Engineer: The target is a LysR family transcriptional regulator from Enterobacteriaceae.

Target sequence: MTLTQINSLLAVLDYGGFTEASKRLFMTQSAVSQAIAALEQELGVNILLRDRRKAIQLTTAGHRIVHHLRAINREVNAVKDIAEQEKQNP

Starting nanobody, numbered sequentially like the target: QVQLVESGGGLVQAGGSLRLSCAASGSSFSRAGVGWYRQAPGKERELVAAIISASQINYADSVKGRFTISRDNAKNTVYLQMNSLKPEDTAVYYCNFQKRPGVYRPSDDDAYWGKGTPVTVSS

In silico complex, binder last:
């Protein structure tokens, strides 16, 4: 499980689609889609509903998993913020 | 406030070359992620090229080997050298700067977009 995979999933949810996520991540739309598919394959469950006629929606497992992925993302950002502060105020 | 000014677009024949520039004003962006996106009429905006870090550069498959992204941190400017241009490269090209590349945050405050520069490649 990689940070790129987590970021790709969260960006799709927050920006409402794969194209919008790609605009935020410096990734192609196909790379965003592949990152999310790889995450789901590793976990052995679908997180996103695969109905393309509707807005992006989470599966039941997806709601529970995403709660924890957001916590992971917050901790990663906290680590990076501390590191950036140390570079400016050693 | 951050402002992005794109230049270098225009009309060019297939097989030709263009060099796009995007200058950022405001604070320093020496650590920012920078990129070029494009949007053809009736299509979605897509990544063309990005410099995420000094060693991490991404290109769309459709432009690999033909386009080169570079930056000049002293001038806060990013460039896109476009060689061997094809009619399918016709689009409005947008530059994008992000203060904290590689970090995902749900806030939109870190991203800055240019107004776009049109590129037309005639056959």
């Amino acid at each position: 499980m990689t940070l790129t995979q987590i970021n790709s999933l969260l960006a799709v949810l927050d920006y409402g689609g794969f194209t919008e996520a790609s605009k935020r991540l410096f990734m192609t739309q196909s790379a965003v889609s592949q990152a999310i598919a790889a995450l789901e394959q590793e976990l052995g469950v679908n997180i996103l509903l695969r109905d393309r006629r509707k807005a992006i929606q989470l599966t039941t497992a997806g709601h529970r998993i995403v709660h924890h992925l957001r916590a992971i993302n917050r901790e990663v950002n906290a680590v990076k913020d501390i590191a950036e502060q140390e570079k400016q105020n050693p | 406030q951050v402002q992005l000014v794109e230049s270098g677009g225009g009309l060019v024949q297939a097989g030709g070359s263009l060099r796009l520039s995007c200058a950022a004003s405001g604070s320093s962006f020496s650590r920012a992620g920078v990129g070029w996106y494009r949007q053809a009429p009736g299509k979605e905006r897509e990544l063309v090229a990005a410099i995420i870090s000094a060693s991490q550069i991404n290109y769309a498959d459709s432009v690999k080997g033909r386009f080169t992204i570079s930056r000049d941190n002293a001038k806060n400017t990013v460039y896109l050298q476009m060689n061997s241009l094809k009619p399918e490269d016709t689009a409005v090209y947008y530059c994008n700067f992000q203060k904290r590349p590689g970090v995902y945050r749900p806030s939109d405050d870190d991203a800055y977009w240019g107004k776009g520069t049109p590129v037309t490649v005639s056959s």

Analyst: All structures and binding outcomes here are computed, not measured.

Engineer: With methionine in place of the binder's Asn58 in CDR2 and lysine in place of Gln98 in CDR3, is predicted binding stronger or weaker?

Analyst: Far weaker, so the start remains the running best. Asn58 hydrogen-bonds to the backbone of target Phe26, and Gln98 packs against that residue. The variant has no reliable pose, and neither substitution can be blamed alone.

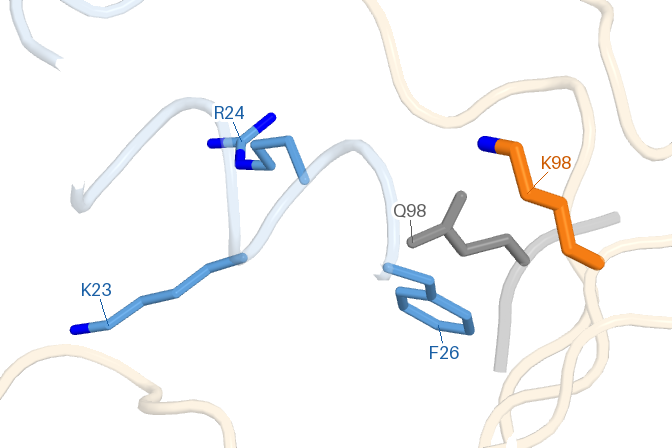
Lysine in place of Gln98 near target Lys23, Arg24 and Phe26, with old side chains gray, new orange and the target blue. These views use one predicted model apiece and draw its polar contacts as dashes; the text goes by what most predictions agree on, which may be fewer bonds.

Engineer: Should I expect phenylalanine in place of CDR3's Tyr104 to change binding?

Analyst: Yes, much for the worse, with no dependable pose predicted. Tyr104 lies against target Asn7, Leu10, Ala11, Asp14 and Tyr15, hydrogen-bonding to Asp14. Phenylalanine lacks only the hydroxyl, suggesting that this group helps anchor the loop.

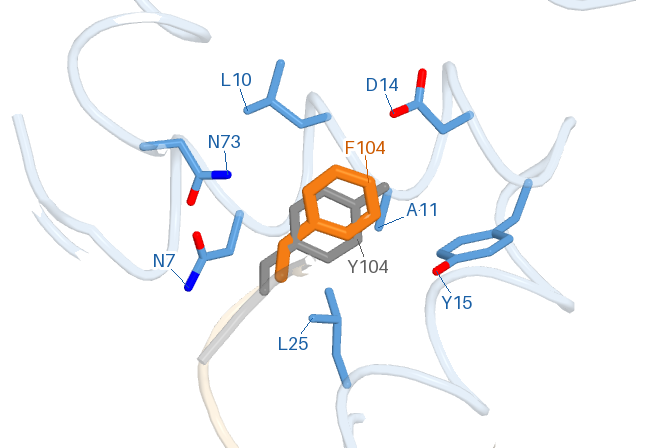
Phenylalanine in place of Tyr104, with target Leu10, Asp14 and Tyr15.

Engineer: Suppose we put leucine in place of Gly35 in CDR1 and phenylalanine in place of Val103 in CDR3. Is the predicted binder poorer?

Analyst: Yes, far poorer. Gly35 grazes target Phe26, while Val103 rests on target Lys80. Added bulk may crowd either site, but no credible pose emerges to show which.

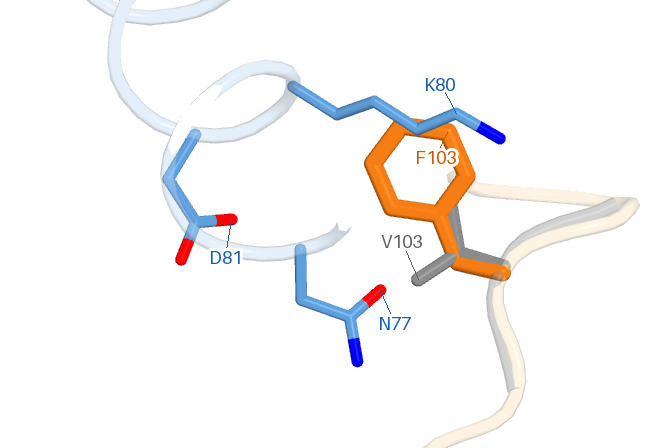
Phenylalanine in place of Val103, with target Asn77, Lys80 and Asp81.

Engineer: Does valine in place of CDR3's Ala111 reduce the predicted hold?

Analyst: No, it becomes firmer, and this is the new running best. Alanine has no consistent contact, whereas valine reaches target Arg24, probably suiting the hydrocarbon part of that side chain. Binder Gln98 also gains a hydrogen bond to the backbone of target Lys23.

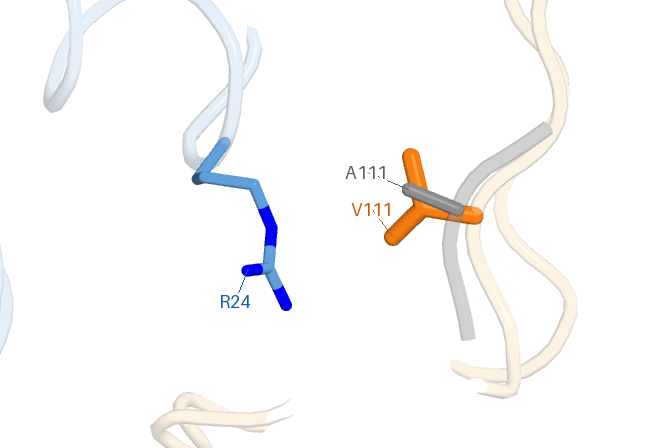
Valine in place of Ala111, with target Arg24.

Engineer: Is serine in place of CDR1's Arg31 predicted to bind more strongly or more weakly?

Analyst: Neither, about on par, so arginine stays. Salt bridges disappear between Arg31 and target Glu84, and between binder Asp108 and target Arg24. Arg31 also sits near the target's positive Lys87, so relieved repulsion may offset the loss.

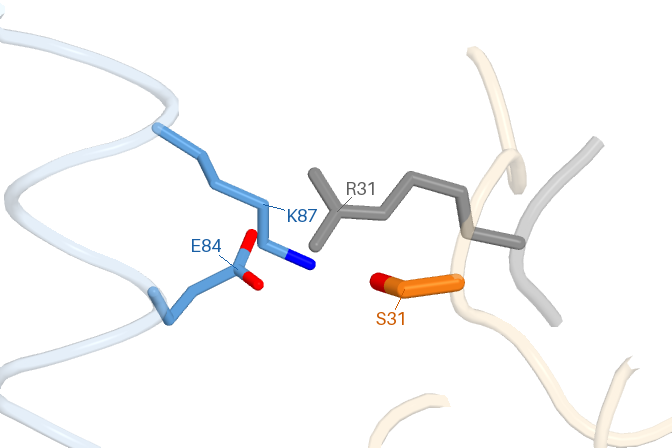
Serine in place of Arg31, with target Glu84 and Lys87.

Engineer: Should I expect leucine in place of Gln98 to leave binding intact?

Analyst: No, the prediction worsens. Leucine still meets target Phe26 but cannot reproduce glutamine's hydrogen bond to the Lys23 backbone. This position seems to need polarity as well as packing.

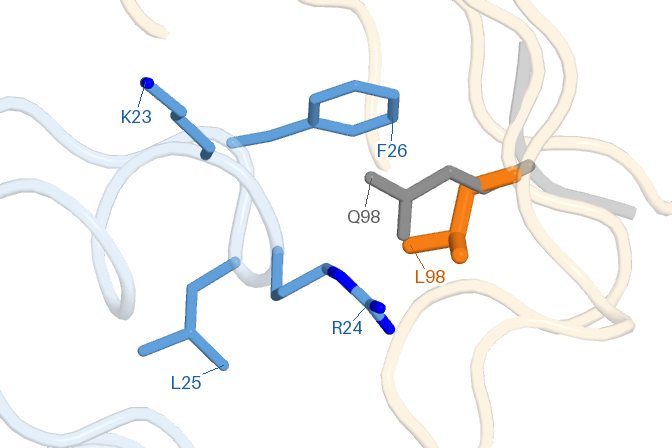
Leucine in place of Gln98, with target Lys23 and Phe26.

Engineer: Suppose phenylalanine in place of Tyr104 comes back, now alongside Val111. Is the predicted binder poorer?

Analyst: Yes, poorer than the running best. The ring keeps its packing, but the hydrogen bond to target Asp14 goes, as does binder Pro106's contact with that residue. Again the hydroxyl appears to matter.

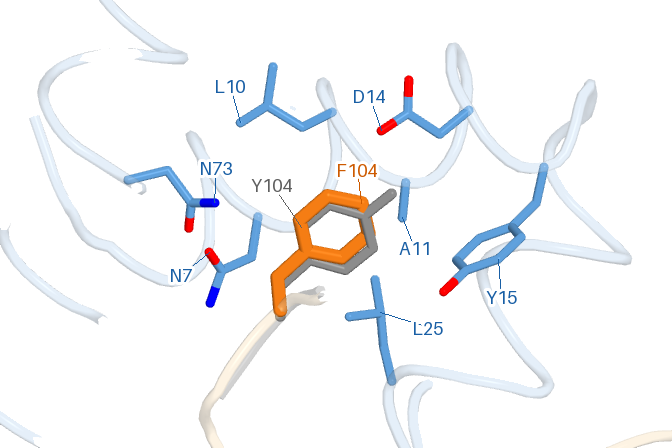
Phenylalanine in place of Tyr104, with target Ala11, Asp14 and Tyr15.

Engineer: Does lysine in place of CDR3's Pro106 loosen the predicted hold?

Analyst: No, it tightens, and Lys106 joins Val111 in the running best. Both proline and lysine pack against target Asp14. A positive charge near that acid may help, but no salt bridge appears, so the contacts leave the gain unexplained.

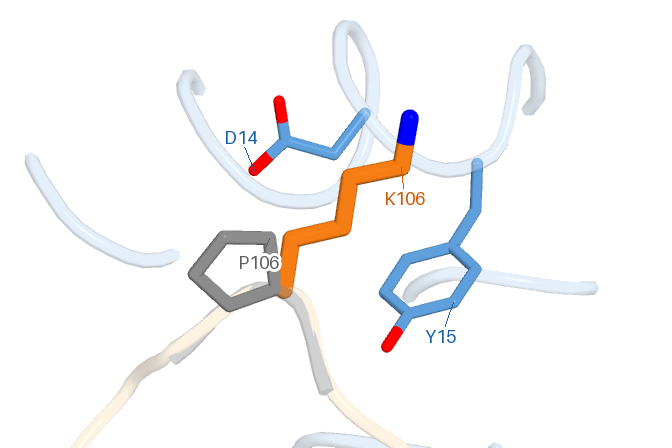
Lysine in place of Pro106, with target Asp14 and Tyr15.

Engineer: With phenylalanine in place of Val103 and tyrosine in place of CDR3's Arg105, is predicted binding stronger or weaker?

Analyst: About level, and neither is kept. Phenylalanine extends valine's packing on target Asn77 and Lys80 to Asp81 and Glu84, but loses a backbone hydrogen bond to Arg24. Tyrosine gives up the salt bridge to Asp81 and only brushes the target. Gains and losses may cancel.

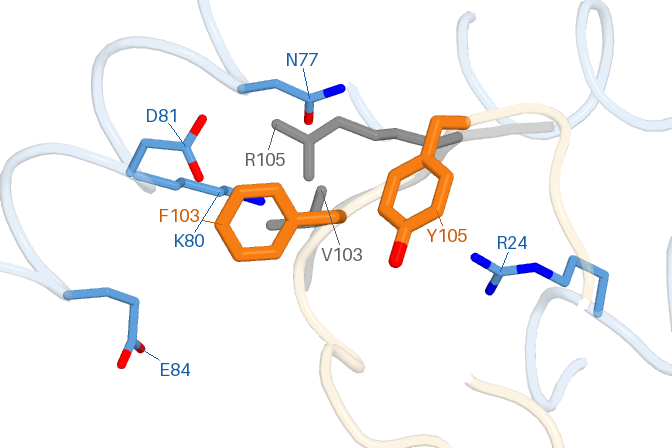
Phenylalanine in place of Val103 and tyrosine in place of Arg105, with target Asn77, Lys80 and Asp81.

Engineer: Should I expect leucine in place of Tyr104 to change binding?

Analyst: Yes, the prediction is far worse. Leucine still touches target Asn7, Leu10, Ala11 and Tyr15, but loses Asp14, Arg24 and the backbone hydrogen bonds to Asn73 and Asn77. Hydrophobicity alone seems insufficient.

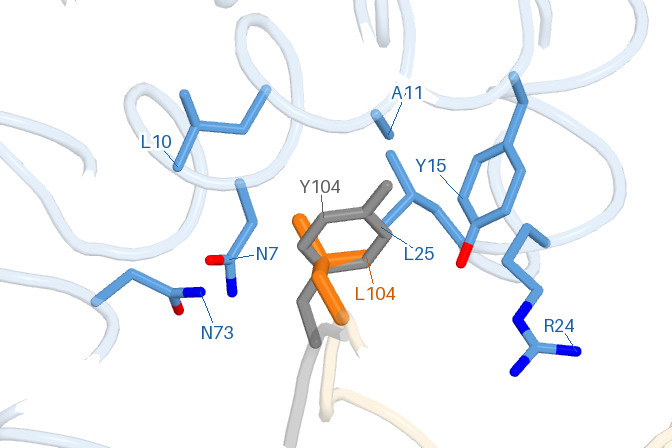
Leucine in place of Tyr104, with target Leu10, Tyr15 and Asn73.

Engineer: Suppose there is lysine in place of CDR2's Ala50 and glycine in place of Val103. Does predicted binding suffer?

Analyst: Yes, severely, and no trustworthy pose forms. Ala50 sits against target Phe26, where a long, charged side chain may fit badly. Glycine removes the side chain that meets target Asn77 and Lys80. Either could be responsible.

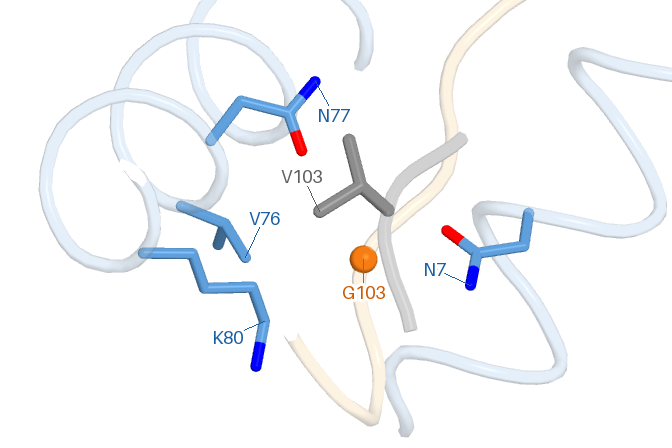
Glycine in place of Val103, with target Asn77 and Lys80.

Engineer: Do tyrosine in place of Arg31 and glutamate in place of CDR3's Gly102 reduce the predicted hold?

Analyst: No, it is about the same, and the running best stands. Tyrosine forfeits the salt bridge to target Glu84. Glutamate keeps glycine's backbone hydrogen bond to target Lys80 and adds packing there, but approaches the similarly charged Glu84.

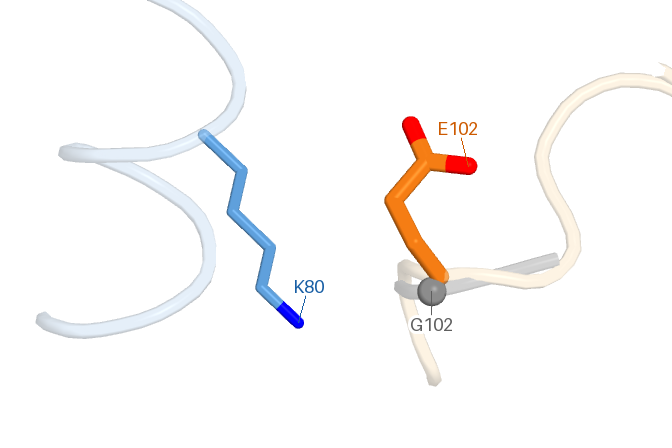
Glutamate in place of Gly102, with target Lys80.

Engineer: Is valine in place of Tyr104 a stronger or weaker binder in the model?

Analyst: Weaker. Valine keeps part of the packing but loses target Asp14, Arg24 and the backbone hydrogen bond to Asn77. Contacts shift elsewhere too, with binder Tyr37 losing its hydrogen bond to target Phe26. Like phenylalanine and leucine, valine offers Asp14 no hydroxyl.

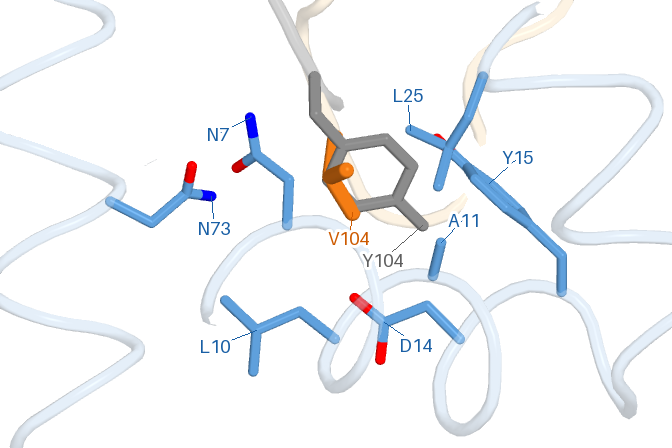
Valine in place of Tyr104, with target Leu10, Asp14 and Tyr15.

Engineer: Should I expect leucine in place of Asn96, by the base of CDR3, to leave binding intact?

Analyst: No, predicted binding falls sharply. Leucine still contacts target Phe26, but binder Glu44 loses its hydrogen bond to Thr19, and binder Val103 and Trp113 lose their packing on Asn77 and Lys23, respectively. Such scattered losses suggest the nanobody sits differently.

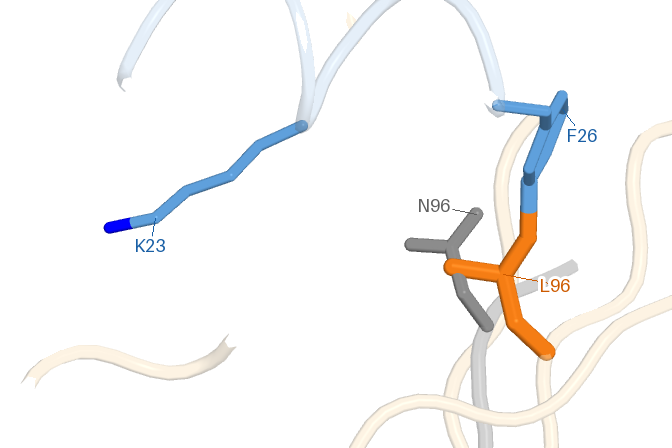
Leucine in place of Asn96, with target Lys23 and Phe26.

Engineer: Suppose we have tryptophan in place of CDR1's Val34 and glutamate in place of CDR3's Arg100. Is the predicted binder poorer?

Analyst: Yes, poorer. Position 34 only skims target Phe26 either way. Glutamate turns a salt bridge with target Asp81 into a meeting of like charges, a plausible cause, though tryptophan may contribute.

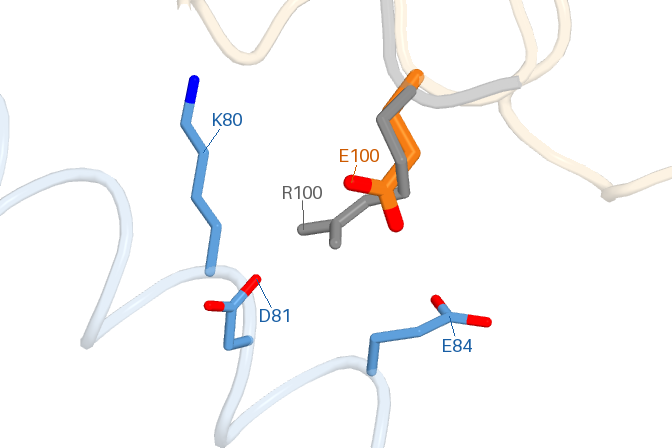
Glutamate in place of Arg100, with target Lys80, Asp81 and Glu84.

Engineer: Do methionine in place of Val34 and aspartate in place of Gly102 weaken the predicted hold?

Analyst: No, it becomes far firmer, and both enter the running best. The contacts don't explain why: position 34 still just grazes target Phe26, and position 102 keeps its backbone hydrogen bond to target Lys80. Aspartate might complement that lysine's charge, but neither substitution can be credited alone.

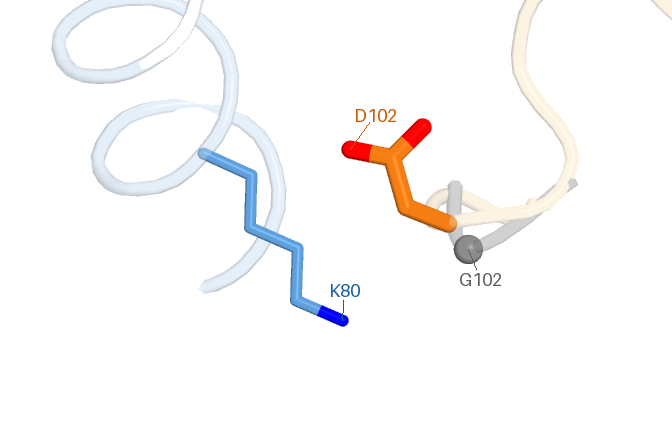
Aspartate in place of Gly102, with target Lys80.

Engineer: Is threonine in place of Arg105 predicted to be stronger or weaker than the running best?

Analyst: Weaker. The salt bridge to target Asp81 gives way to a backbone hydrogen bond to Arg24. Binder Ser107 and Asp108 lose hydrogen bonds to target Tyr15, although Lys106 gains one. The short, neutral side chain apparently cannot make up for the lost charge pairing.

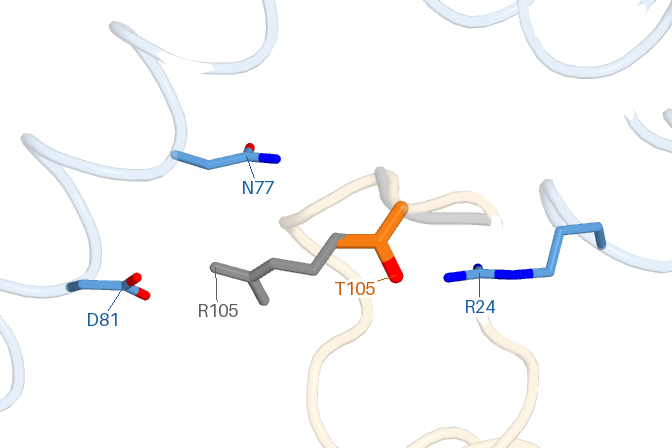
Threonine in place of Arg105, with target Arg24, Asn77 and Asp81.

Engineer: Which design is best overall?

Analyst: The one carrying Met34, Asp102, Lys106 and Val111. It has a confidently modelled interface and is predicted to bind far better than the start.

Its sequence: QVQLVESGGGLVQAGGSLRLSCAASGSSFSRAGMGWYRQAPGKERELVAAIISASQINYADSVKGRFTISRDNAKNTVYLQMNSLKPEDTAVYYCNFQKRPDVYRKSDDDVYWGKGTPVTVSS

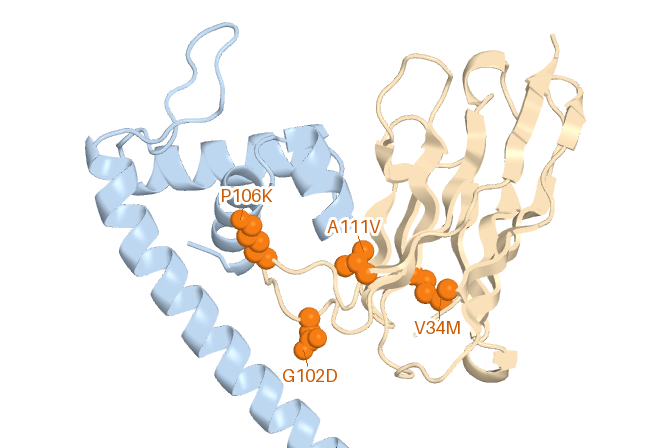
The final complex, target pale blue and binder pale orange, with side chains that differ from the start as orange spheres.

Engineer: What does this target want from a binder?

Analyst: The predictions favor tyrosine at binder position 104, its ring against the target's Asn7 to Tyr15 helical stretch and its hydroxyl toward Asp14. Target Phe26, in a loop, is enclosed by binder Tyr37, Leu47, Ala50, Ile52, Asn96 and Gln98, with Asn58 bonding to its backbone. Positions 96 and 98 fare better with their amides than with leucine.

They also favor arginines at 100 and 105 facing target Asp81, valine at 111 against Arg24, lysine at 106 beside Asp14, and Met34 together with Asp102. Arg31 appears replaceable. Avoid purely hydrophobic replacements for Tyr104 and, more tentatively because the evidence comes from paired substitutions, added bulk or charge around Phe26 and an acid at 100.